User: Which surface does this antibody Fv cover on its target, a GFA family protein from Cyanophyceae?

Target: MKKTYRGSCHCGAVRYEVDLDLSQGTLKCNCSICTKTRAWLTTVQEDAFRLLSGYADLTEYQFNTKTIHHLFCKHCGVRSFGWGEDSESGRFYAIHISCLDDVLLDDLINAPIGYVDGRQDNWKISPIAIQHL

Starting binder: VH: QITLKESGPTLVKPTQTLTLTCTFSGFSLSDKHVNVSWIRQPPGKALEWLALIWWNNGKTNNPSLKSRLTVTKDTSKNQVVLTMTNMDPVDTATYYCARNGDYDYFAYWGQGTLVTVSS VL: DIQMTQSPSSLSTSVGDRVTITCRASQGIEYVLAWYQQKPGKAPKLLIYEASKLQSGVASRFSGSGSGTDFTFTISSLQPEDVATYFCQQNSKYPWTFGQGTKLEIK

Modelled complex:
């Protein structure tokens, strides 16, 4: 069921609202930055995301093809969301599930988790090993 | 009802340190969405943002003034304090405290206090 | 620092007229812009946030539009109580900066 959630970094300088349905799926990825940050995320279209505060408190990191905007709080270092653009569907936002503030524990536990192999740039195939994710 | 009010001296001599207090009601500085800024307006000129402090004691100062500015808060007294060292006549301005609304824009302002810097 | 440049610097017009004020940012700020009204001797009042969203309790004759670097503030039908100075402000990068203001008067 689609709900409006509030998300934030740890210190709270960065705050957003997002409309999403955790039951429709989440992602864990083995790409280099996702491995280092233990990323657990879902994506939404631009109209489902609203940055409430902290636009000036974000620092950006891009690598590889430089199409994904990895955003970190300048103060606490938490990556609470990011964004990218898809040529067909436009801007999307990557929402880090662990940064949602008002999620019920049962919704987290029951959220489907898809595993994707970002190290091979193959987002359609599960990685061979997932025990560490 | 959210209110803010600036208090402190209205006349300061060059080189002295200015201390202004923002006293507020209708909210707590420990509320997780709250930040408070100091903003000044020289007579007839544009507003200049000076500094802000978050509920978690995070702070950001205007770089042009950062060595001169200290912002602190006292949650038990509902106060935010601006200290500005080495005052100069160019610092003559109306000083405001202001806080955010739901978004990070200045939805609530104090009435302002004019501080004149002269010998 | 991001400079905010307003045009015109002053404007004199008649009650009932449409008023348009522009604000240009020296670099892109997406939608992270607000408009304030300031009457003499008073603190600024927030009218518009996020470029186009009307602050609660603000009359519907006020509106804002634009994104990136170019923004427009509009009063659809000027009222006598709208005599004031209007400022834009960006919140995209520190230091947060204000436009120099547009002084609005009635002929």
């Amino acid at each position: 069921m689609k709900k409006t959630y509030r998300g934030s970094c740890h210190c709270g300088a960065v705050r957003y609202e997002v409309d999403l349905d955790l039951s429709q799926g989440t992602l864990k990825c083995n790409c280099s930055i996702c491995t280092k940050t233990r990323a657990w995320l879902t994506t939404v279209q631009e109209d489902a995301f609203r940055l409430l505060s902290g636009y000036a408190d974000l620092t950006e990191y891009q690598f590889n093809t430089k199409t994904i905007h990895h955003l970190f709080c300048k103060h606490c270092g938490v990556r609470s969301f990011g964004w990218g653009e898809d040529s067909e569907s436009g801007r999307f936002y990557a929402i880090h599930i662990s940064c949602l503030d008002d999620v019920l524990l049962d919704d987290l536990i029951n959220a489907p988790i898809g595993y994707v192999d970002g190290r091979q740039d193959n987002w359609k195939i599960s990685p061979i090993a997932i025990q560490h994710l | 009802q959210i209110t803010l009010k600036e208090s402190g001296p209205t006349l300061v001599k060059p080189t002295q340190t200015l201390t202004l207090t923002c006293t507020f009601s209708g909210f707590s500085l420990s509320d997780k969405h709250v930040n408070v800024s100091w903003i000044r307006q020289p007579p007839g000129k544009a507003l200049e943002w000076l500094a802000l402090i978050w509920w978690n004691n995070g702070k950001t100062n205007n770089p042009s003034l950062k060595s001169r500015l200290t912002v602190t808060k006292d949650t038990s007294k509902n106060q935010v304090v601006l200290t500005m060292t080495n005052m100069d006549p160019v610092d003559t301005a109306t000083y405001y405290c202001a806080r955010n609304g739901d978004y990070d824009y200045f939805a609530y302002w104090g009435q302002g206090t004019l501080v004149t810097v002269s010998s | 620092d991001i400079q905010m440049t307003q045009s015109p610097s002053s404007l004199s017009t008649s009650v009932g007229d449409r008023v348009t004020i522009t604000c240009r940012a020296s670099q892109g700020i997406e939608y992270v812009l607000a408009w304030y009204q300031q009457k003499p001797g008073k603190a600024p009042k927030l009218l518009i946030y996020e470029a186009s969203k009307l602050q609660s309790g603000v009359a519907s004759r006020f509106s804002g539009s634009g994104s990136g670097t170019d923004f427009t503030f509009t009063i659809s039908s000027l009222q006598p109580e709208d005599v004031a100075t209007y400022f834009c402000q960006q919140n995209s990068k520190y230091p947060w900066t204000f436009g120099q203001g547009t002084k609005l008067e009635i002929k």

Advisor: It covers a patch of strands and loops, mainly target Cys11 to Arg15 and Leu52 to Asp57, along with His75. Numbering is sequential along each chain, and binder residues are marked heavy or light. All structures and outcomes here are computed predictions, untested by experiment. Each round builds on the best design so far, the reference, and is compared with it.

User: Heavy His33 hydrogen-bonds to target Arg6 and Arg15, light Asn91 grazes target Tyr55 and Ala56, and light Tyr94 lies against target Ala56 and hydrogen-bonds to Asp57. What happens to affinity with heavy H33F, light N91L and light Y94V?

Advisor: Predicted affinity falls sharply, and no reliable pose emerges. Losing the hydrogen-bonding groups of histidine and tyrosine may be responsible, but the edits cannot be separated.

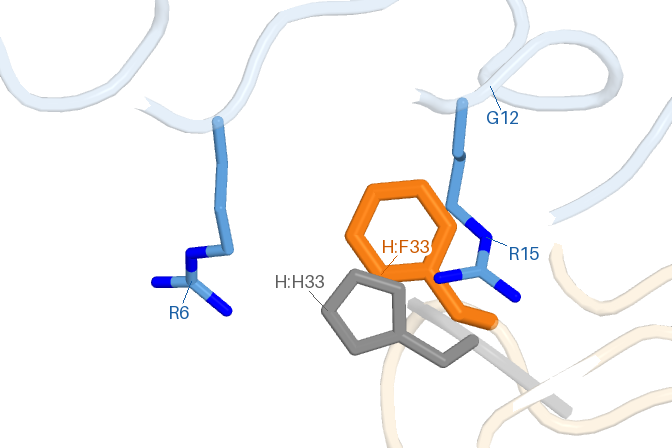
Heavy H33F laid onto the reference pose, with the old side chain gray, the new one orange, and target Arg6, Gly12 and Arg15 blue. In every panel, a dashed line is a polar contact in that particular model; only those that persist from model to model count as bonds in the text.

User: Light Val32 and Ser92 both rest against target Tyr55. Do light V32W and S92V improve or worsen binding?

Advisor: They greatly worsen predicted binding. The binder cannot be placed with confidence, so crowding around target Tyr55 is only a guess.

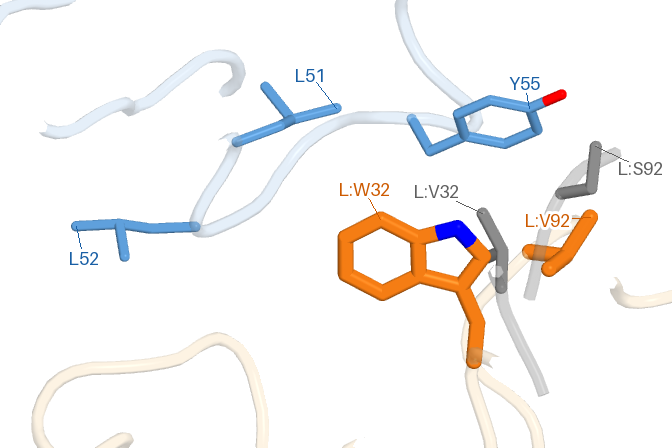
Light V32W and S92V with target Leu51, Leu52 and Tyr55.

User: Heavy Trp54 contacts target Ala13, Asp57 and His75, while light Lys93 brushes target Ala56. Does a variant with heavy W54R and light K93L gain or lose affinity?

Advisor: It gains predicted affinity and becomes the reference. Heavy Arg54 still touches target Ala13 and forms a salt bridge with Asp57, though heavy His33 loses its bond to target Arg6. Light Leu93 remains peripheral, so the charge pair is the likelier explanation, although neither edit is tested alone.

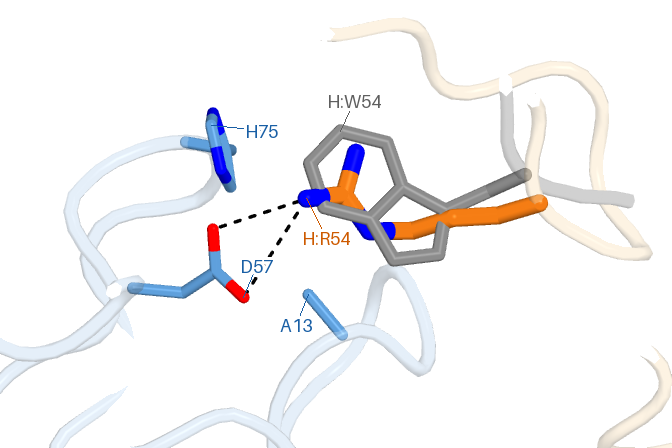
Heavy W54R with target Ala13, Asp57 and His75.

User: Heavy Tyr103 lies on target Leu51 and Leu52, and light Tyr94 on target Ala56 and Asp57. Is heavy Y103Q with light Y94V likely to be harmful?

Advisor: Yes, it is predicted to be very harmful, leaving no dependable pose. Removing both rings probably sacrifices close packing, along with the hydrogen bond to target Asp57.

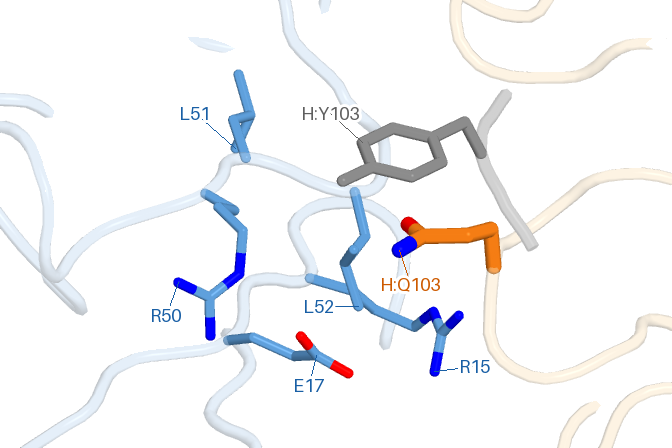
Heavy Y103Q with target Arg15, Arg50, Leu51 and Leu52.

User: Heavy Gly58 has no consistent contact with the target. Does heavy G58I strengthen or weaken the complex?

Advisor: It strengthens the modelled complex and is carried forward. Heavy Ile58 settles against target Cys11 and His75, probably burying surface that glycine, with no side chain, leaves uncovered.

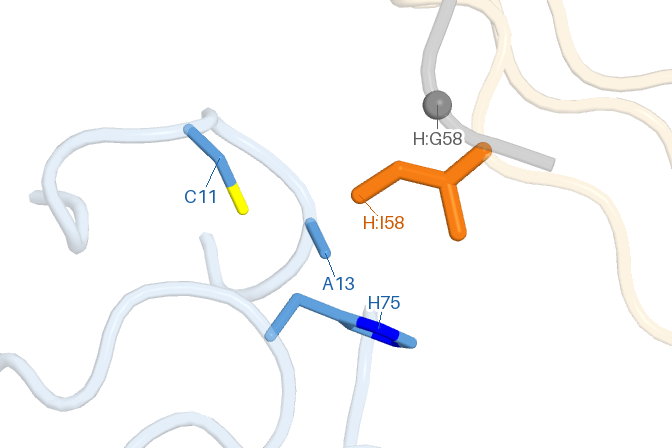
Heavy G58I with target Cys11, Ala13 and His75.

User: If the binder carried heavy Y103M, replacing the ring on target Leu51 and Leu52, would binding get stronger?

Advisor: No, it is predicted to weaken. Heavy Met103 touches target Leu51 and Tyr55 and makes a backbone hydrogen bond to Leu52, which heavy Asp104 loses. This suggests the loop shifts into a poorer fit.

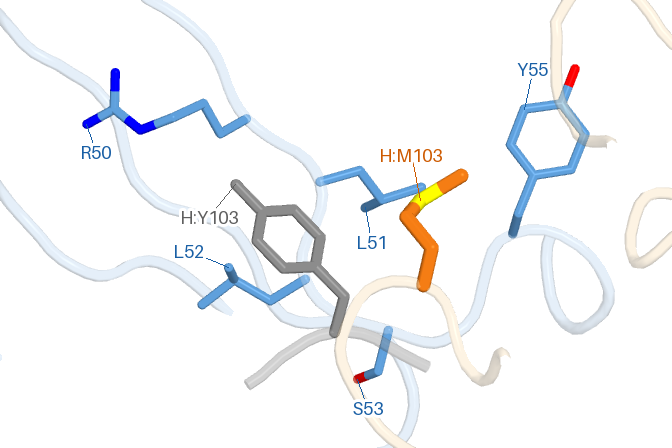
Heavy Y103M with target Leu51, Leu52 and Tyr55.

User: Heavy Asn56 hydrogen-bonds to the target backbone at Cys11, heavy Asp104 does so at Leu52 and Gly54, and light Tyr94 bonds to target Asp57. What happens to affinity with heavy N56Y, heavy D104Y and light Y94N?

Advisor: Computed affinity drops steeply, with no trustworthy pose. Disturbing several polar anchors together is a plausible cause.

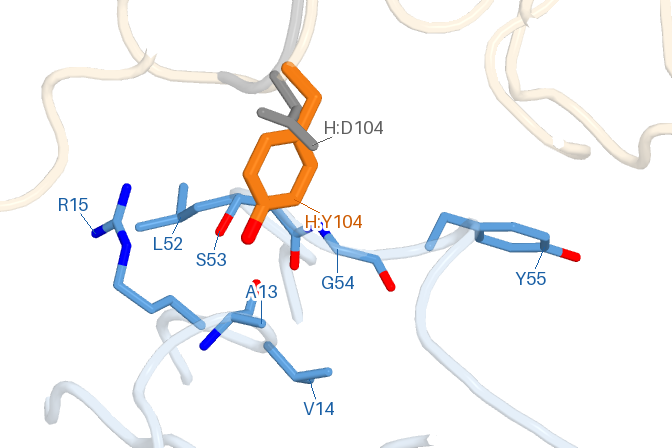
Heavy D104Y laid onto the reference pose, with target Leu52, Ser53 and Gly54.

User: Heavy His33 leans on target Arg15 and hydrogen-bonds to it. Does heavy H33E improve or worsen binding?

Advisor: It worsens predicted binding. Heavy Glu33 leaves target Arg15 for a salt bridge with Arg6, while heavy Tyr103 and Asp104 lose their hold on target Leu52. The new charge pair apparently does not repay those losses.

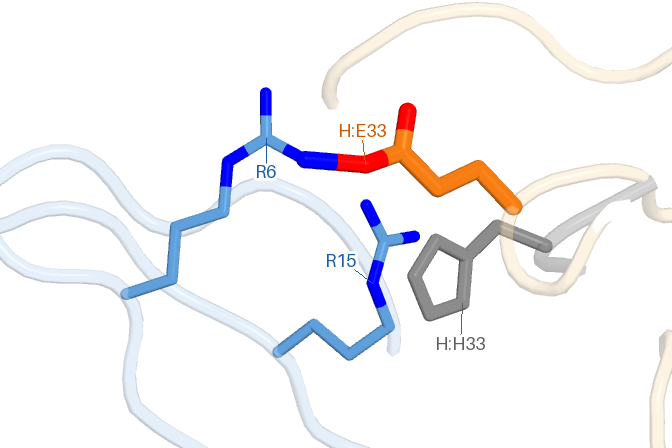
Heavy H33E with target Arg6 and Arg15.

User: Heavy Arg54 and light Tyr94 both engage target Asp57, and heavy Asp104 runs along target Leu52 to Gly54. Does combining heavy R54K, heavy D104L and light Y94W gain or lose affinity?

Advisor: It loses a great deal of predicted affinity. The pose is too uncertain for contacts to explain why.

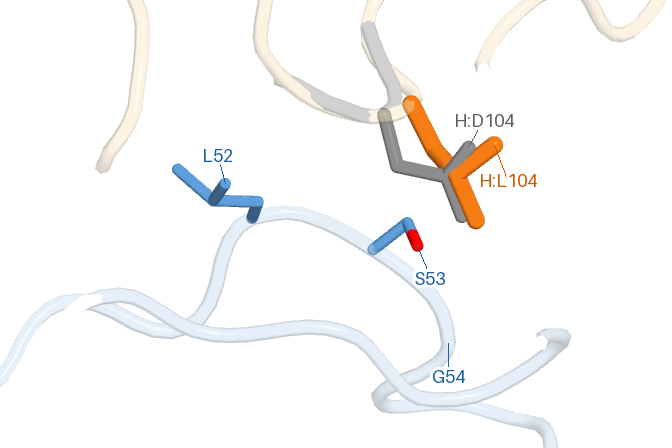
Heavy D104L laid onto the reference pose, with target Leu52, Ser53 and Gly54.

User: Heavy Arg54 touches target Ala13 and pairs with Asp57, while light Ser92 meets target Tyr55. Is heavy R54G with light S92T likely to hurt binding?

Advisor: Yes, the predicted harm is large. Heavy Gly54 makes no lasting contact, light Thr92 only skims target Tyr55 and Ala56, and heavy Tyr103 leaves target Leu51. The missing salt bridge probably matters, though threonine's branching may contribute.

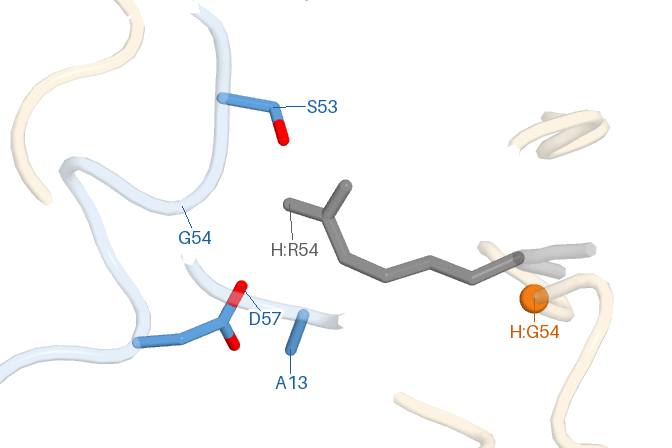
Heavy R54G with target Ala13 and Asp57.

User: Light Glu30 and Tyr31 both contact target Tyr55, and the glutamate forms a salt bridge with target Arg91. Do light E30V and Y31I strengthen or weaken the complex?

Advisor: They weaken it in the prediction. Light Val30 rests on target Trp83 and Arg91, light Ile31 hardly reaches target Glu46 and Arg91, and light Ser92 leaves target Tyr55. New contacts elsewhere, with target Leu51 and Ala56, seem unable to replace the salt bridge and the packing around Tyr55.

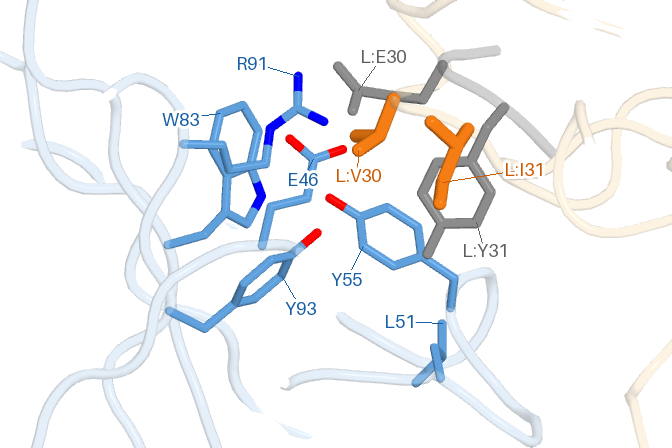
Light E30V and Y31I with target Glu46, Tyr55, Trp83 and Arg91.

User: Heavy Asn56 hydrogen-bonds to the backbone of target Cys11. Would binding get stronger with heavy N56D?

Advisor: No, it is expected to weaken. Heavy Asp56 scarcely meets target Cys11, and heavy Ile58 loses its contact there. Heavy Arg54 trades its salt bridge with target Asp57 for a bond to the Cys11 backbone. That backbone probably needs a hydrogen-bond donor, which asparagine's side chain has and aspartate's lacks.

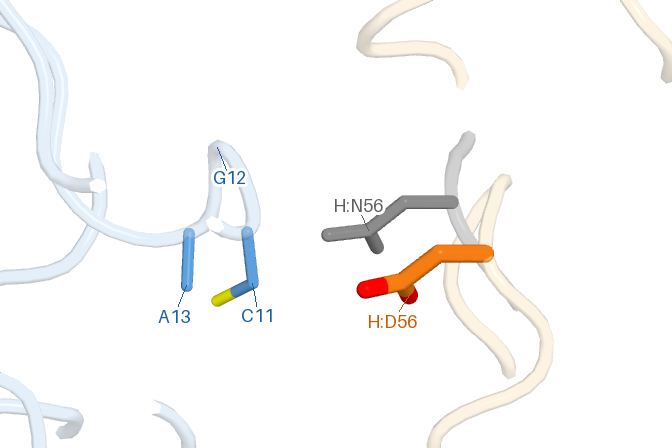
Heavy N56D with target Cys11, Gly12 and Ala13.

User: Heavy Arg54 pairs with target Asp57, heavy Tyr103 covers target Leu51 and Leu52, and light Ser92 touches target Tyr55. What happens to affinity with heavy R54K, heavy Y103W and light S92W?

Advisor: Predicted affinity falls. Heavy Lys54 keeps the salt bridge, heavy Trp103 lies on target Arg50 and Leu52, and light Trp92 stays against target Tyr55. With so much preserved, the contacts offer no clear explanation.

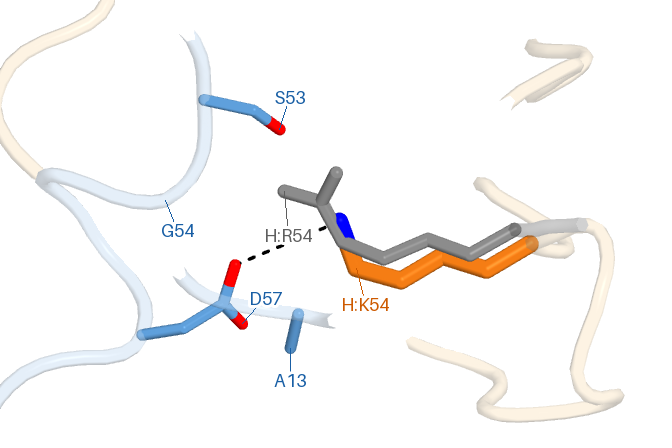
Heavy R54K with target Ala13 and Asp57.

User: Heavy Trp55 sits on target Gly12, and light Glu30 engages target Tyr55 and Arg91. Do heavy W55Y and light E30N improve or worsen binding?

Advisor: Neither; the prediction looks about neutral, and the reference stays. Heavy Tyr55 still covers target Gly12 and adds a hydrogen bond to its backbone. Light Asn30 loses the salt bridge but hydrogen-bonds to target Tyr55, so gains and losses may cancel.

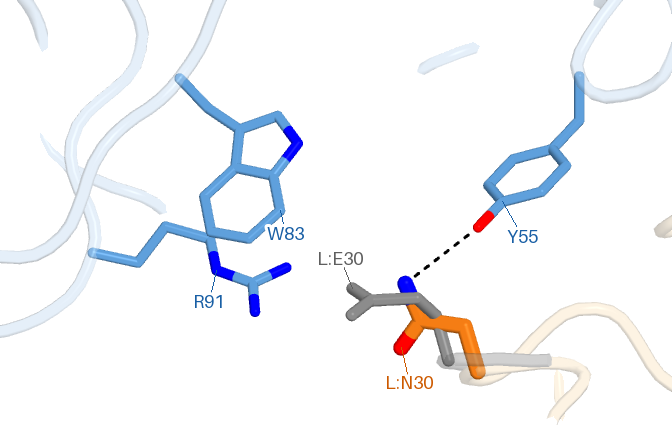
Light E30N with target Tyr55, Trp83 and Arg91.

User: Heavy His33 holds target Arg15, and heavy Asp104 follows target Leu52 to Gly54. Does the variant with heavy H33P and D104G gain or lose affinity?

Advisor: It loses predicted affinity heavily and has no convincing pose. Proline restricts a backbone and glycine loosens it, so both loops may change shape as well as lose side-chain contacts.

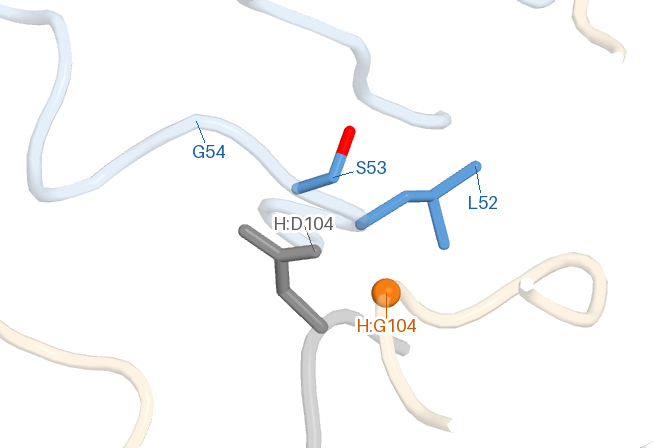
Heavy D104G with target Leu52, Ser53 and Gly54.

User: Heavy Asn57 makes no stable target contact, light Glu30 and Ser92 touch target Tyr55, and the glutamate pairs with target Arg91. Are heavy N57D, light E30D and light S92A likely to be harmful?

Advisor: No, they are predicted to help, and this becomes the reference. Light Asp30 keeps the packing and salt bridge while adding a hydrogen bond to target Tyr55, which light Ala92 also touches. Heavy Asp57 stays off the interface, and heavy Tyr103 gains contact with target Arg50. The shorter acid at light 30 may suit both partners, but its contribution is not isolated.

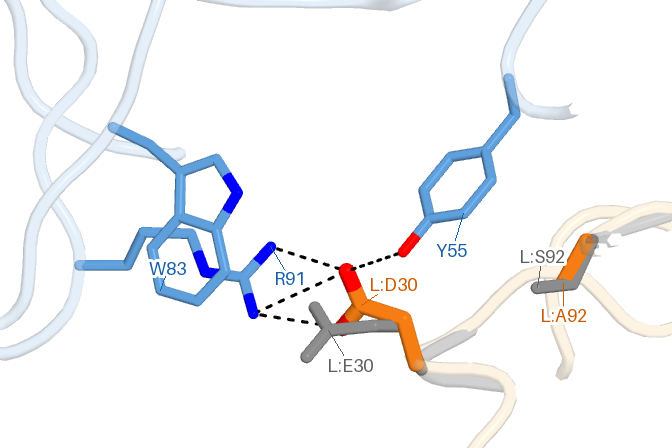
Light E30D and S92A with target Tyr55, Trp83 and Arg91.

User: Which design ranks best overall?

Advisor: That reference does, carrying heavy W54R, N57D and G58I with light E30D, S92A and K93L. Its predicted binding is far better than the start's, and its interface is modelled with confidence.

Final binder: VH: QITLKESGPTLVKPTQTLTLTCTFSGFSLSDKHVNVSWIRQPPGKALEWLALIRWNDIKTNNPSLKSRLTVTKDTSKNQVVLTMTNMDPVDTATYYCARNGDYDYFAYWGQGTLVTVSS VL: DIQMTQSPSSLSTSVGDRVTITCRASQGIDYVLAWYQQKPGKAPKLLIYEASKLQSGVASRFSGSGSGTDFTFTISSLQPEDVATYFCQQNALYPWTFGQGTKLEIK

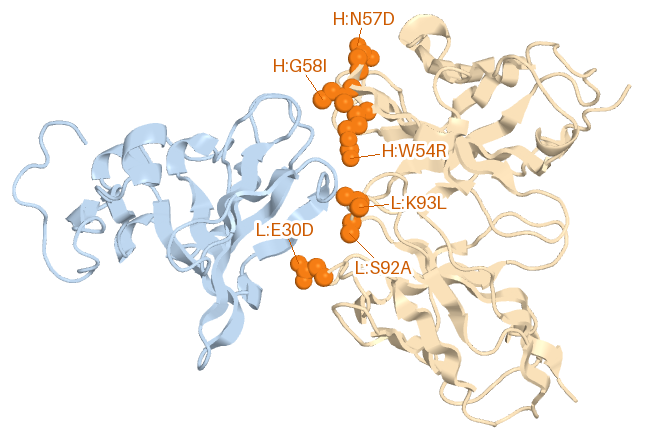
The whole final complex, with the target pale blue, the binder pale orange, and side chains that differ from the start as orange spheres.

User: What does this target want from a binder?

Advisor: On the heavy chain, the predictions favor histidine at 33 against target Arg15, a hydrogen-bond donor such as asparagine at 56 for the target Cys11 backbone, a hydrophobic isoleucine at 58 on target Cys11 and His75, and tyrosine at 103 across target Arg50 to Leu52. Single edits support each of these.

Combined edits suggest, less certainly, a positive heavy Arg54 and a hydrogen-bonding light Tyr94 at target Asp57, with heavy Asp104 along target Leu52 to Gly54. Around target Tyr55, they favor light Tyr31 and Val32, a small residue at light 92, and a short acid at light 30 that also reaches target Arg91. Heavy 55 appears to accept either tryptophan or tyrosine over target Gly12.

The predictions argue against acids at heavy 33 or 56, glycine at heavy 54, and added bulk around target Tyr55. Every variant replacing heavy Asp104 or light Tyr94 fares far worse, though always alongside other edits, so keeping both is the cautious choice.